Client: The target is a bacterial RNA-binding S4 domain-containing protein, or possibly one domain of it. Where does my nanobody sit on it?

Target sequence: MPTPGRAITLNSPTISLAQALKKAGIATTGGQGKHMVREGLIEVNGAVVILPGATLSPGDRFGPKGEEPWVVQA

Starting nanobody: DVQLVESGGGLVQAGGSLRLSCAASGFTFSRYDMYWGRQAPGKGREWVSGIEEFNGETAYAKSVKGRFTISRDNAKNTLYLQMNNLKPEDTALYYCARLYVHNPGENYWGQGTQVTVSS

A model of the two together, with the target as the first chain:
């Protein structure tokens, strides 16, 4: 169950993983988000993902390994 | 049934090269992001490289960037990893994987091919 404040709300049907990290405030720039993903620091739905362009949809959970995930909301 | 079968591993001296192949069947290969991972003795699994579903972007672990090249041939349903300038620390079981980020229960891995780099 996500905690309050660990969610991002989309303006569009989907968002890339790198942009989701920026929108959540986990990364300060898109480049930092891509770097974090490529370094293997980020999970999506419990699995490590290293492709920054992975597409997230409402209901997907993402974030740094070992931390409570953020949830994508419509 | 989804099958991923790796080949091309072996024993190679440091500084040498190997080309790994992963033959995919049982799914529409071109619709999936594909990954190479490895597991060294006494260590956990790590992703080595990934490639997006259709001539997409690639990603590499820092330890292999500039030395390894991932590629795919969608007509042959085959994923490749060209490994150059191999180092003893590259010794591992290498496996390919099909990832589906929305449901990790749909992720599949091959059995792997052993790469051993002697000093």
């Amino acid at each position: 169950m996500p905690t309050p404040g660990r969610a991002i709300t989309l303006n569009s049907p989907t968002i890339s993983l790198a942009q989701a990290l920026k929108k959540a405030g986990i990364a300060t720039t898109g480049g930092q988000g891509k770097h974090m993903v490529r370094e293997g620091l980020i999970e999506v739905n419990g699995a490590v993902v290293i492709l920054p362009g992975a597409t997230l949809s409402p209901g997907d959970r993402f974030g740094p390994k070992g931390e409570e995930p953020w949830v994508v909301q419509a | 049934d989804v099958q991923l079968v790796e080949s091309g591993g072996g024993l190679v001296q440091a500084g040498g090269s190997l080309r790994l192949s992963c033959a995919a069947s049982g799914f529409t290969f071109s619709r999936y992001d594909m990954y190479w991972g490895r597991q060294a003795p006494g260590k956990g699994r790590e992703w080595v490289s990934g490639i997006e579903e259709f001539n997409g972007e690639t990603a590499y672990a820092k330890s292999v960037k500039g030395r390894f090249t991932i590629s795919r041939d969608n007509a042959k349903n085959t994923l490749y990893l060209q490994m150059n300038n191999l180092k003893p620390e590259d010794t591992a079981l290498y496996y390919c994987a099909r990832l589906y980020v929305h449901n990790p229960g749909e992720n599949y891995w091959g059995q792997g091919t052993q790469v051993t780099v002697s000093s």

Consultant: On a patch made mostly of loops. Every structure and binding outcome here is computed, and none of these binders has been made or measured. Numbering runs sequentially along each chain, without an antibody scheme.

The binder's Asp33 and Tyr35 in CDR1, framework Trp47, and Glu52 and Ala59 in CDR2 gather around target Val48, Ile50 and Leu51, while binder Glu57 forms a salt bridge with target Arg38. In CDR3, Val101, His102 and Pro104 meet target Val44, Asn45, Ala47, Leu56 and Asp60.

Client: What does E53A do to the interaction with the target?

Consultant: It is predicted to tighten it. Neither glutamate nor alanine at this CDR2 position keeps a steady target contact, so the contacts don't explain the gain. This variant becomes the running best.

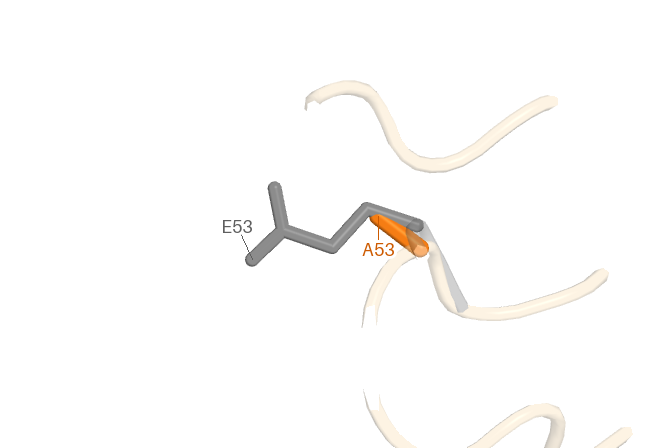
E53A, with no target residue near enough to draw; close-ups show old side chains in gray, new ones in orange and target residues in blue. Here and below, any dashes link polar atoms that lie close in one sampled model; the text counts only contacts that most of the models share.

Client: Is the V101I variant expected to keep, gain or lose binding?

Consultant: It is expected to lose binding. Binder Val101 rests against target Val44 and makes a backbone hydrogen bond to target Asn45. Isoleucine keeps both and also reaches target Val49 and Leu56. More contact need not mean a better fit, and the extra carbon may crowd CDR3. Valine stays.

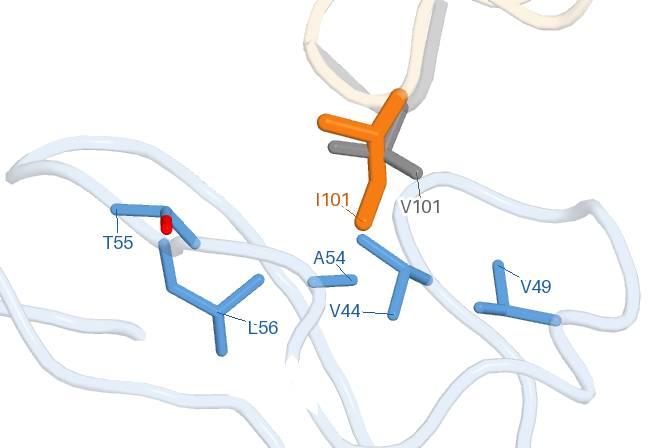
V101I beside target Val44, Val49 and Leu56.

Client: If we make D33S, do we lose affinity?

Consultant: Yes, predicted affinity falls sharply. Binder Asp33 lies against target Leu51, and with serine the binder has no reliable placement. Aspartate's greater reach or its charge may help organize this part of CDR1, and it is retained.

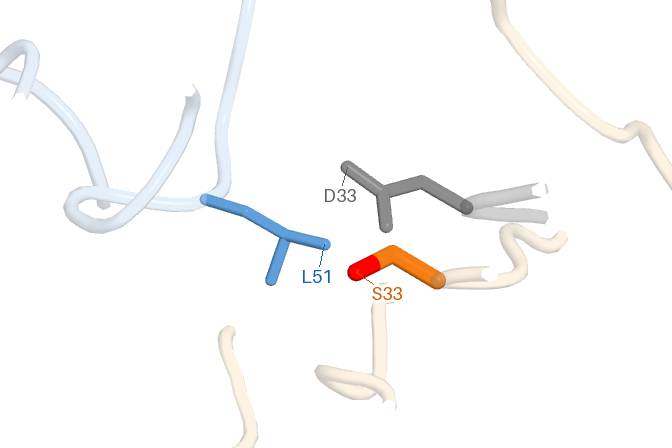
D33S beside target Leu51.

Client: Will the target be bound less tightly after E57I, V101I and N107Y?

Consultant: Yes, far less tightly in the prediction. In the running best, binder Glu57 only grazes target Arg38 and Leu51, Val101 meets target Val44 and Asn45, and CDR3's Asn107 brushes target Ala47. The more hydrophobic trio gives no dependable complex. V101I is unfavorable alone, but I can't apportion this larger loss. None is carried forward.

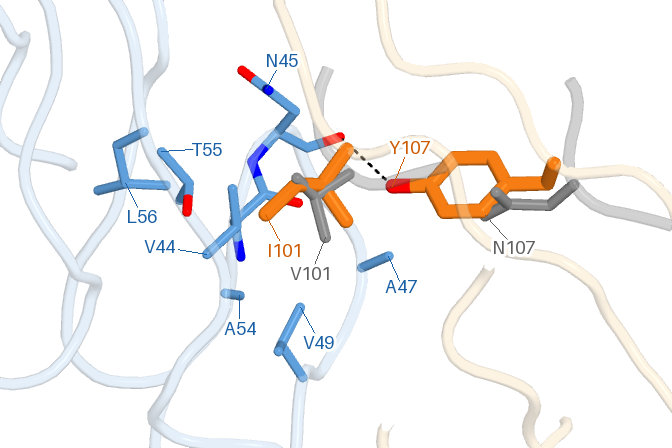
V101I and N107Y near target Val44, Asn45 and Ala47.

Client: If I51Y, E52Y and H102D were adopted, would they be worth keeping?

Consultant: No, predicted binding declines steeply. In CDR2, Ile51 skims target Leu51, while Glu52 leans on that leucine and hydrogen-bonds to the target's Gly53 backbone. Binder His102 contacts target Leu56 and hydrogen-bonds to target Asp60. The variant cannot be placed with confidence. An aspartate facing Asp60 may be repelled, and two tyrosines may crowd CDR2, but neither effect is isolated.

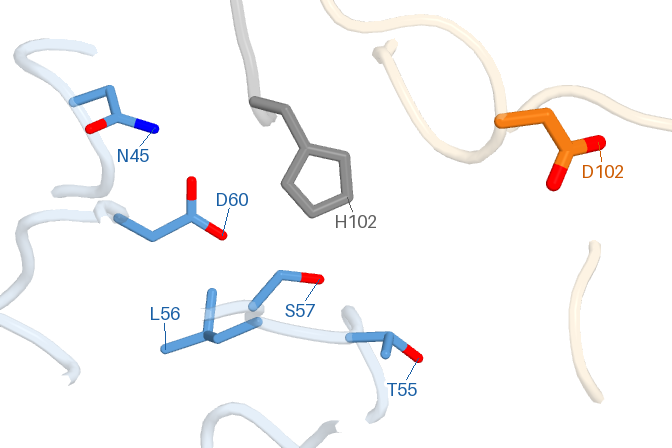
H102D, laid onto the earlier design's pose, near target Asn45, Leu56 and Asp60.

Client: Give me a call on Y35L: keep, cut, or indifferent?

Consultant: Cut; modelled binding worsens greatly. Binder Tyr35 covers target Ile50 and Leu51 and hydrogen-bonds to the Ile50 backbone. Leucine, shorter and without a hydroxyl, hardly reaches Ile50, and binder Trp47 also loses its hold on target Val48. Binder Glu57 gains a salt bridge with target Lys34, and Pro104 a contact with target Ala47, but these apparently cannot compensate.

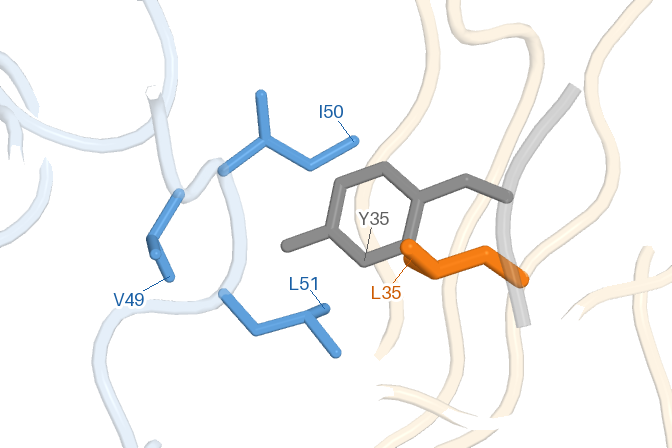
Y35L beside target Val49, Ile50 and Leu51.

Client: What do Y35A, G50R and E57S together do to the interaction?

Consultant: They are predicted to loosen it severely, leaving no trustworthy arrangement. Alanine removes binder Tyr35's ring and hydroxyl. Arginine puts a long, charged chain where CDR2's Gly50 just touches the hydrophobic target Ile50 and Leu51, and serine shortens binder Glu57 near target Arg38. Any of these could contribute, and all are dropped.

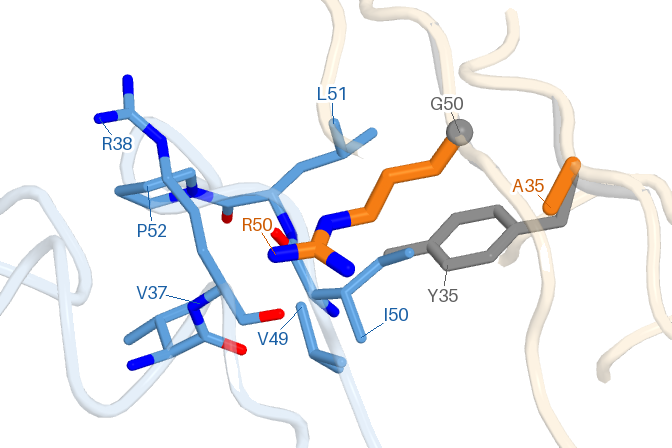
Y35A and G50R, laid onto the earlier design's pose, near target Arg38, Ile50 and Leu51.

Client: Should the variant with E52D and V101A keep, gain or lose binding?

Consultant: It is expected to lose a great deal. Both side chains shrink, which could weaken binder Glu52's contacts with target Leu51 and Gly53, and binder Val101's with target Val44. No convincing complex emerges to show which matters. The running best stands.

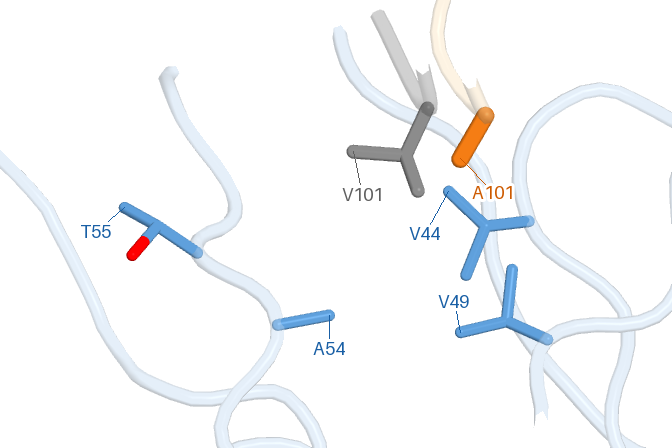
V101A beside target Val44 and Val49.

Client: If we make E52D, F54N and G105S, do we lose affinity?

Consultant: No, we gain predicted affinity. Binder Asp52 gives up glutamate's hydrogen bond and only brushes target Leu51, Gly53 and Ala54. In CDR2, Asn54 lightly touches target Thr55, where phenylalanine had no lasting contact, and CDR3 position 105 has none either way. These contacts don't explain the gain, but all three substitutions join the running best. Since Asp52 is tolerated here, V101A becomes the likelier cause of the previous loss.

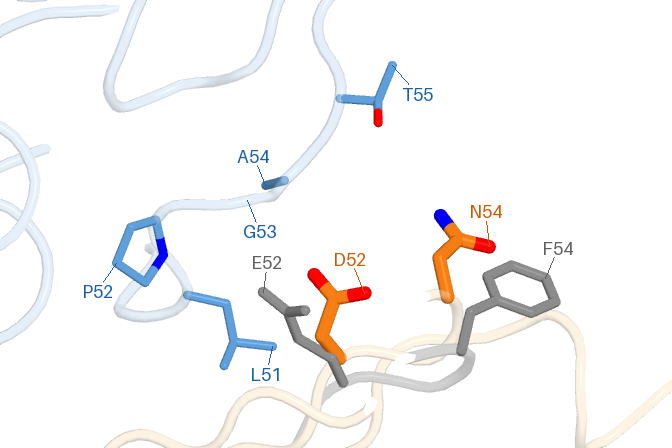
E52D and F54N near target Leu51, Gly53, Ala54 and Thr55.

Client: Will the target be bound less tightly after D52P, L99Q and H102R?

Consultant: Yes, less tightly, as modelled. Binder Pro52 settles against target Leu51. In CDR3, Gln99 hydrogen-bonds to the backbone of target Val48, which leucine only grazed, and Arg102 forms a salt bridge with target Asp60 but leaves target Leu56. Binder Glu57 also pairs with target Lys34. However, binder Tyr35 and Trp47 lose their hydrogen bonds to the target backbone, which may outweigh those additions. The set is left out.

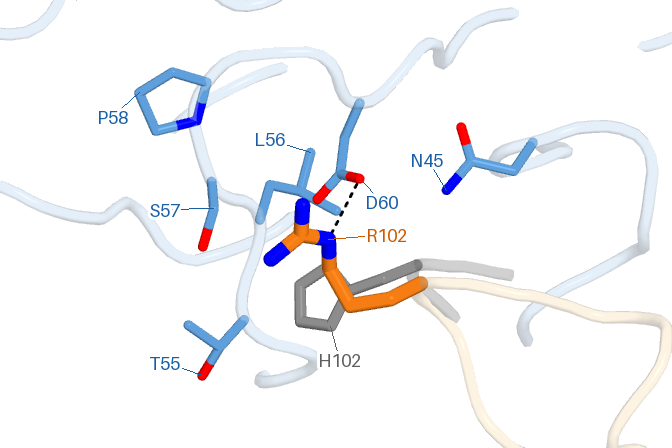
H102R near target Asn45, Leu56 and Asp60.

Client: Would N107Y on its own be worth keeping?

Consultant: No, computed binding declines sharply. Binder Asn107 scarcely meets target Ala47, whereas tyrosine presses against it. That added contact doesn't explain a loss, though the large ring might disturb CDR3. It may also have contributed to the earlier loss alongside E57I and V101I.

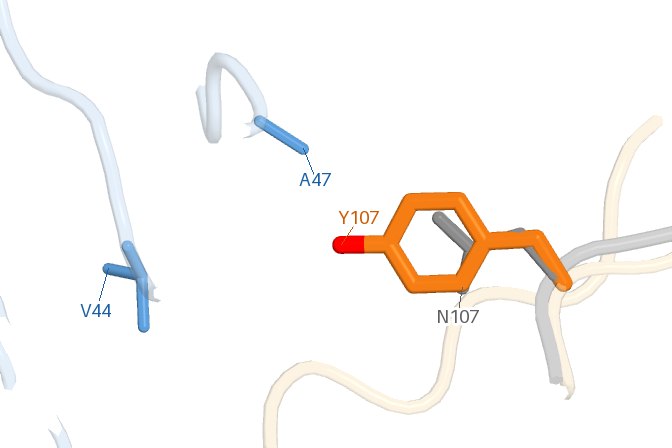
N107Y beside target Val44 and Ala47.

Client: Your call on H102Y: keep, cut, or indifferent?

Consultant: Cut; predicted binding is far worse. Binder His102 fits against target Leu56 and Asp60, hydrogen-bonds to that aspartate, and makes a backbone hydrogen bond to target Asn45. With tyrosine, the binder's position becomes uncertain. I infer that this spot suits a compact ring able to donate a hydrogen bond, and that tyrosine is too long.

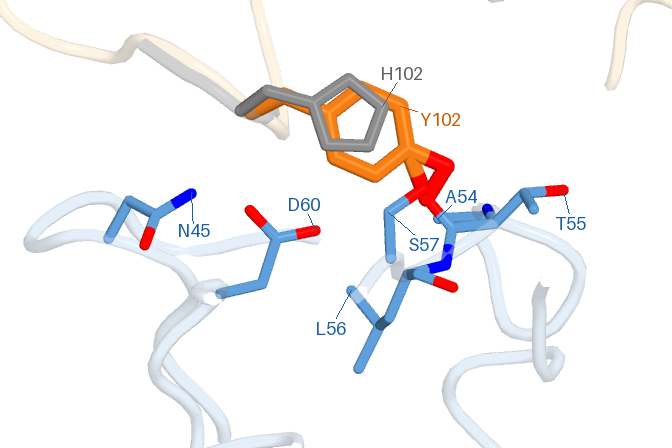
H102Y near target Asn45, Leu56 and Asp60.

Client: What do I51L and N55G do to the interaction?

Consultant: They tighten it in the prediction. Binder residue 51 still only skims the target's Leu51, and binder residue 55 has no stable contact before or after. Nearby, though, binder Glu57 now lies against target Leu51 and Pro52 and hydrogen-bonds to the target's Gly53 backbone. Glycine allows unusual backbone angles, so CDR2 may be reshaped, but neither substitution can take sole credit. Both enter the running best.

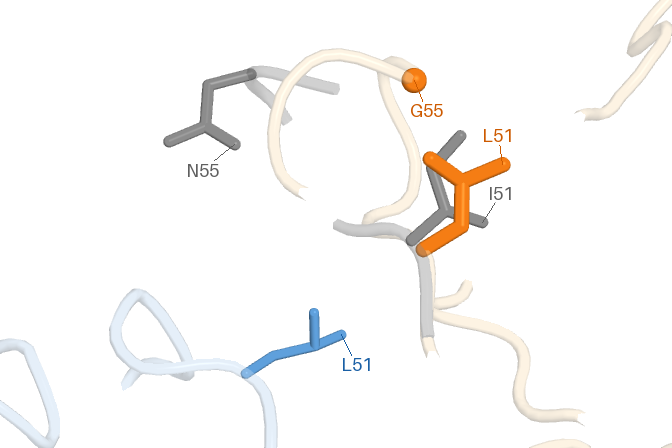
Binder substitutions I51L and N55G with target Leu51.

Client: Is E57F expected to keep, gain or lose binding?

Consultant: A large loss is expected. Phenylalanine's side chain cannot make glutamate's hydrogen bond to target Gly53. It also leaves target Pro52 and merely grazes target Arg38 and Leu51. Binder Thr58 gains a backbone hydrogen bond to that arginine, seemingly too little in exchange. Glu57 stays.

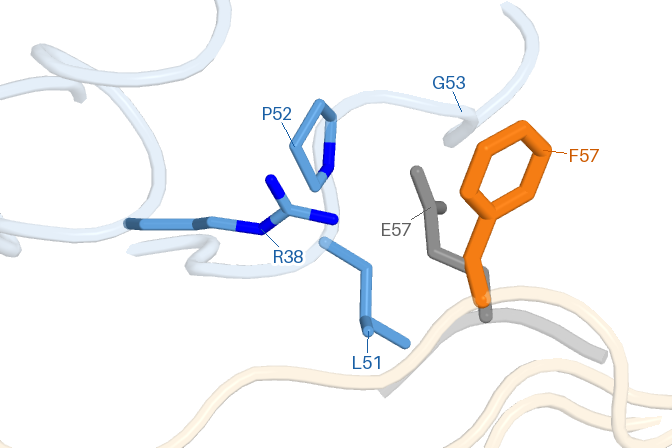
E57F near target Arg38, Leu51, Pro52 and Gly53.

Client: If we make L99I, do we lose affinity?

Consultant: No, predicted affinity rises. Binder Leu99's faint contact with target Val48 disappears with isoleucine, as does binder Tyr35's hydrogen bond to the target's Leu51 backbone. The contacts therefore don't account for the gain, although branching closer to the backbone might steady CDR3. The substitution is carried forward.

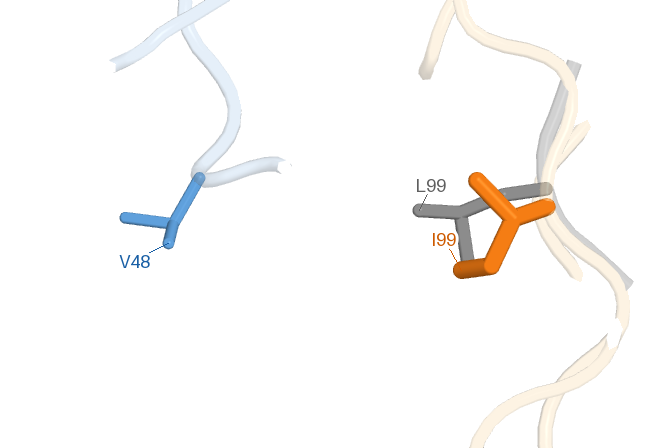
L99I beside target Val48.

Client: Will the target be bound less tightly after D52V?

Consultant: Yes, it is predicted to be held less tightly. Valine sits against target Leu51, which binder Asp52 hardly touches, but binder Glu57 loses its own contact with that leucine. The two side chains may compete for the same surface. Aspartate stays.

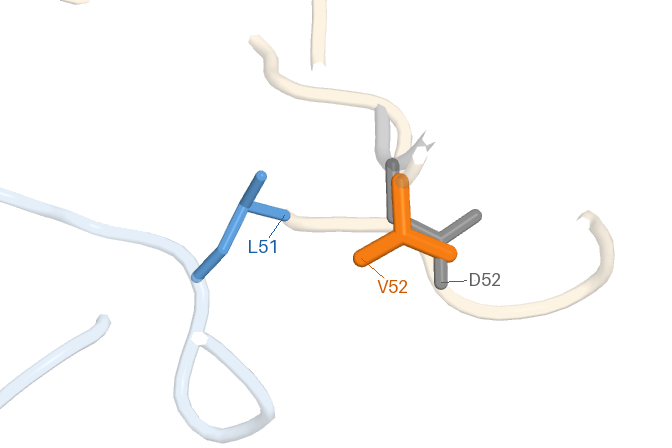
D52V beside target Leu51.

Client: Which design comes out best overall?

Consultant: The one carrying I51L, E52D, E53A, F54N, N55G, L99I and G105S. Its predicted binding is far better than the start's, and its interface is modelled with confidence.

Final sequence: DVQLVESGGGLVQAGGSLRLSCAASGFTFSRYDMYWGRQAPGKGREWVSGLDANGGETAYAKSVKGRFTISRDNAKNTLYLQMNNLKPEDTALYYCARIYVHNPSENYWGQGTQVTVSS

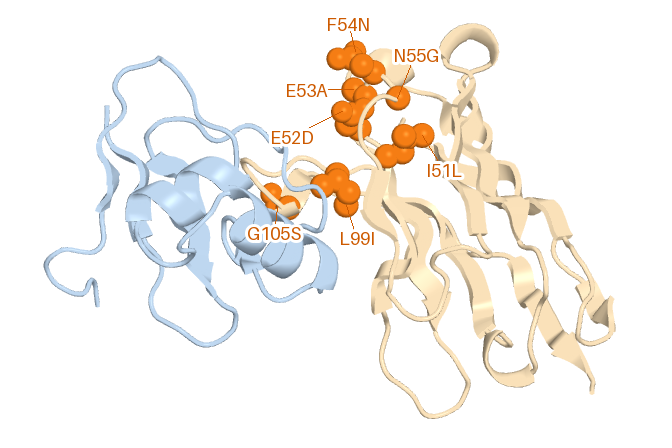
The whole final complex, with the target pale blue, the binder pale orange and side chains that differ from the start as orange spheres.

Client: What does this target want from a binder?

Consultant: The predictions favor aromatic side chains that both cover its hydrophobic loop and hydrogen-bond to its backbone, namely binder Tyr35 at target Ile50 and Trp47 at target Val48. Around them, binder Asp33 meets target Leu51, Ala59 meets target Ile50, and Glu57 supplies a long polar side chain reaching target Gly53.

In CDR3, they favor valine at 101 against target Val49, and histidine at 102 against target Leu56 and Asp60. Both make backbone hydrogen bonds to target Asn45, while binder Pro104 rests on target Asn45 and Ala47.

They disfavor replacing binder Asp33, Tyr35 or His102, enlarging Val101, or placing phenylalanine at 57, tyrosine at 107 or valine at 52. The predicted gains come mostly from CDR2 and CDR3 positions with little direct contact, so the favored approach is to preserve the main contact residues and adjust the loops around them.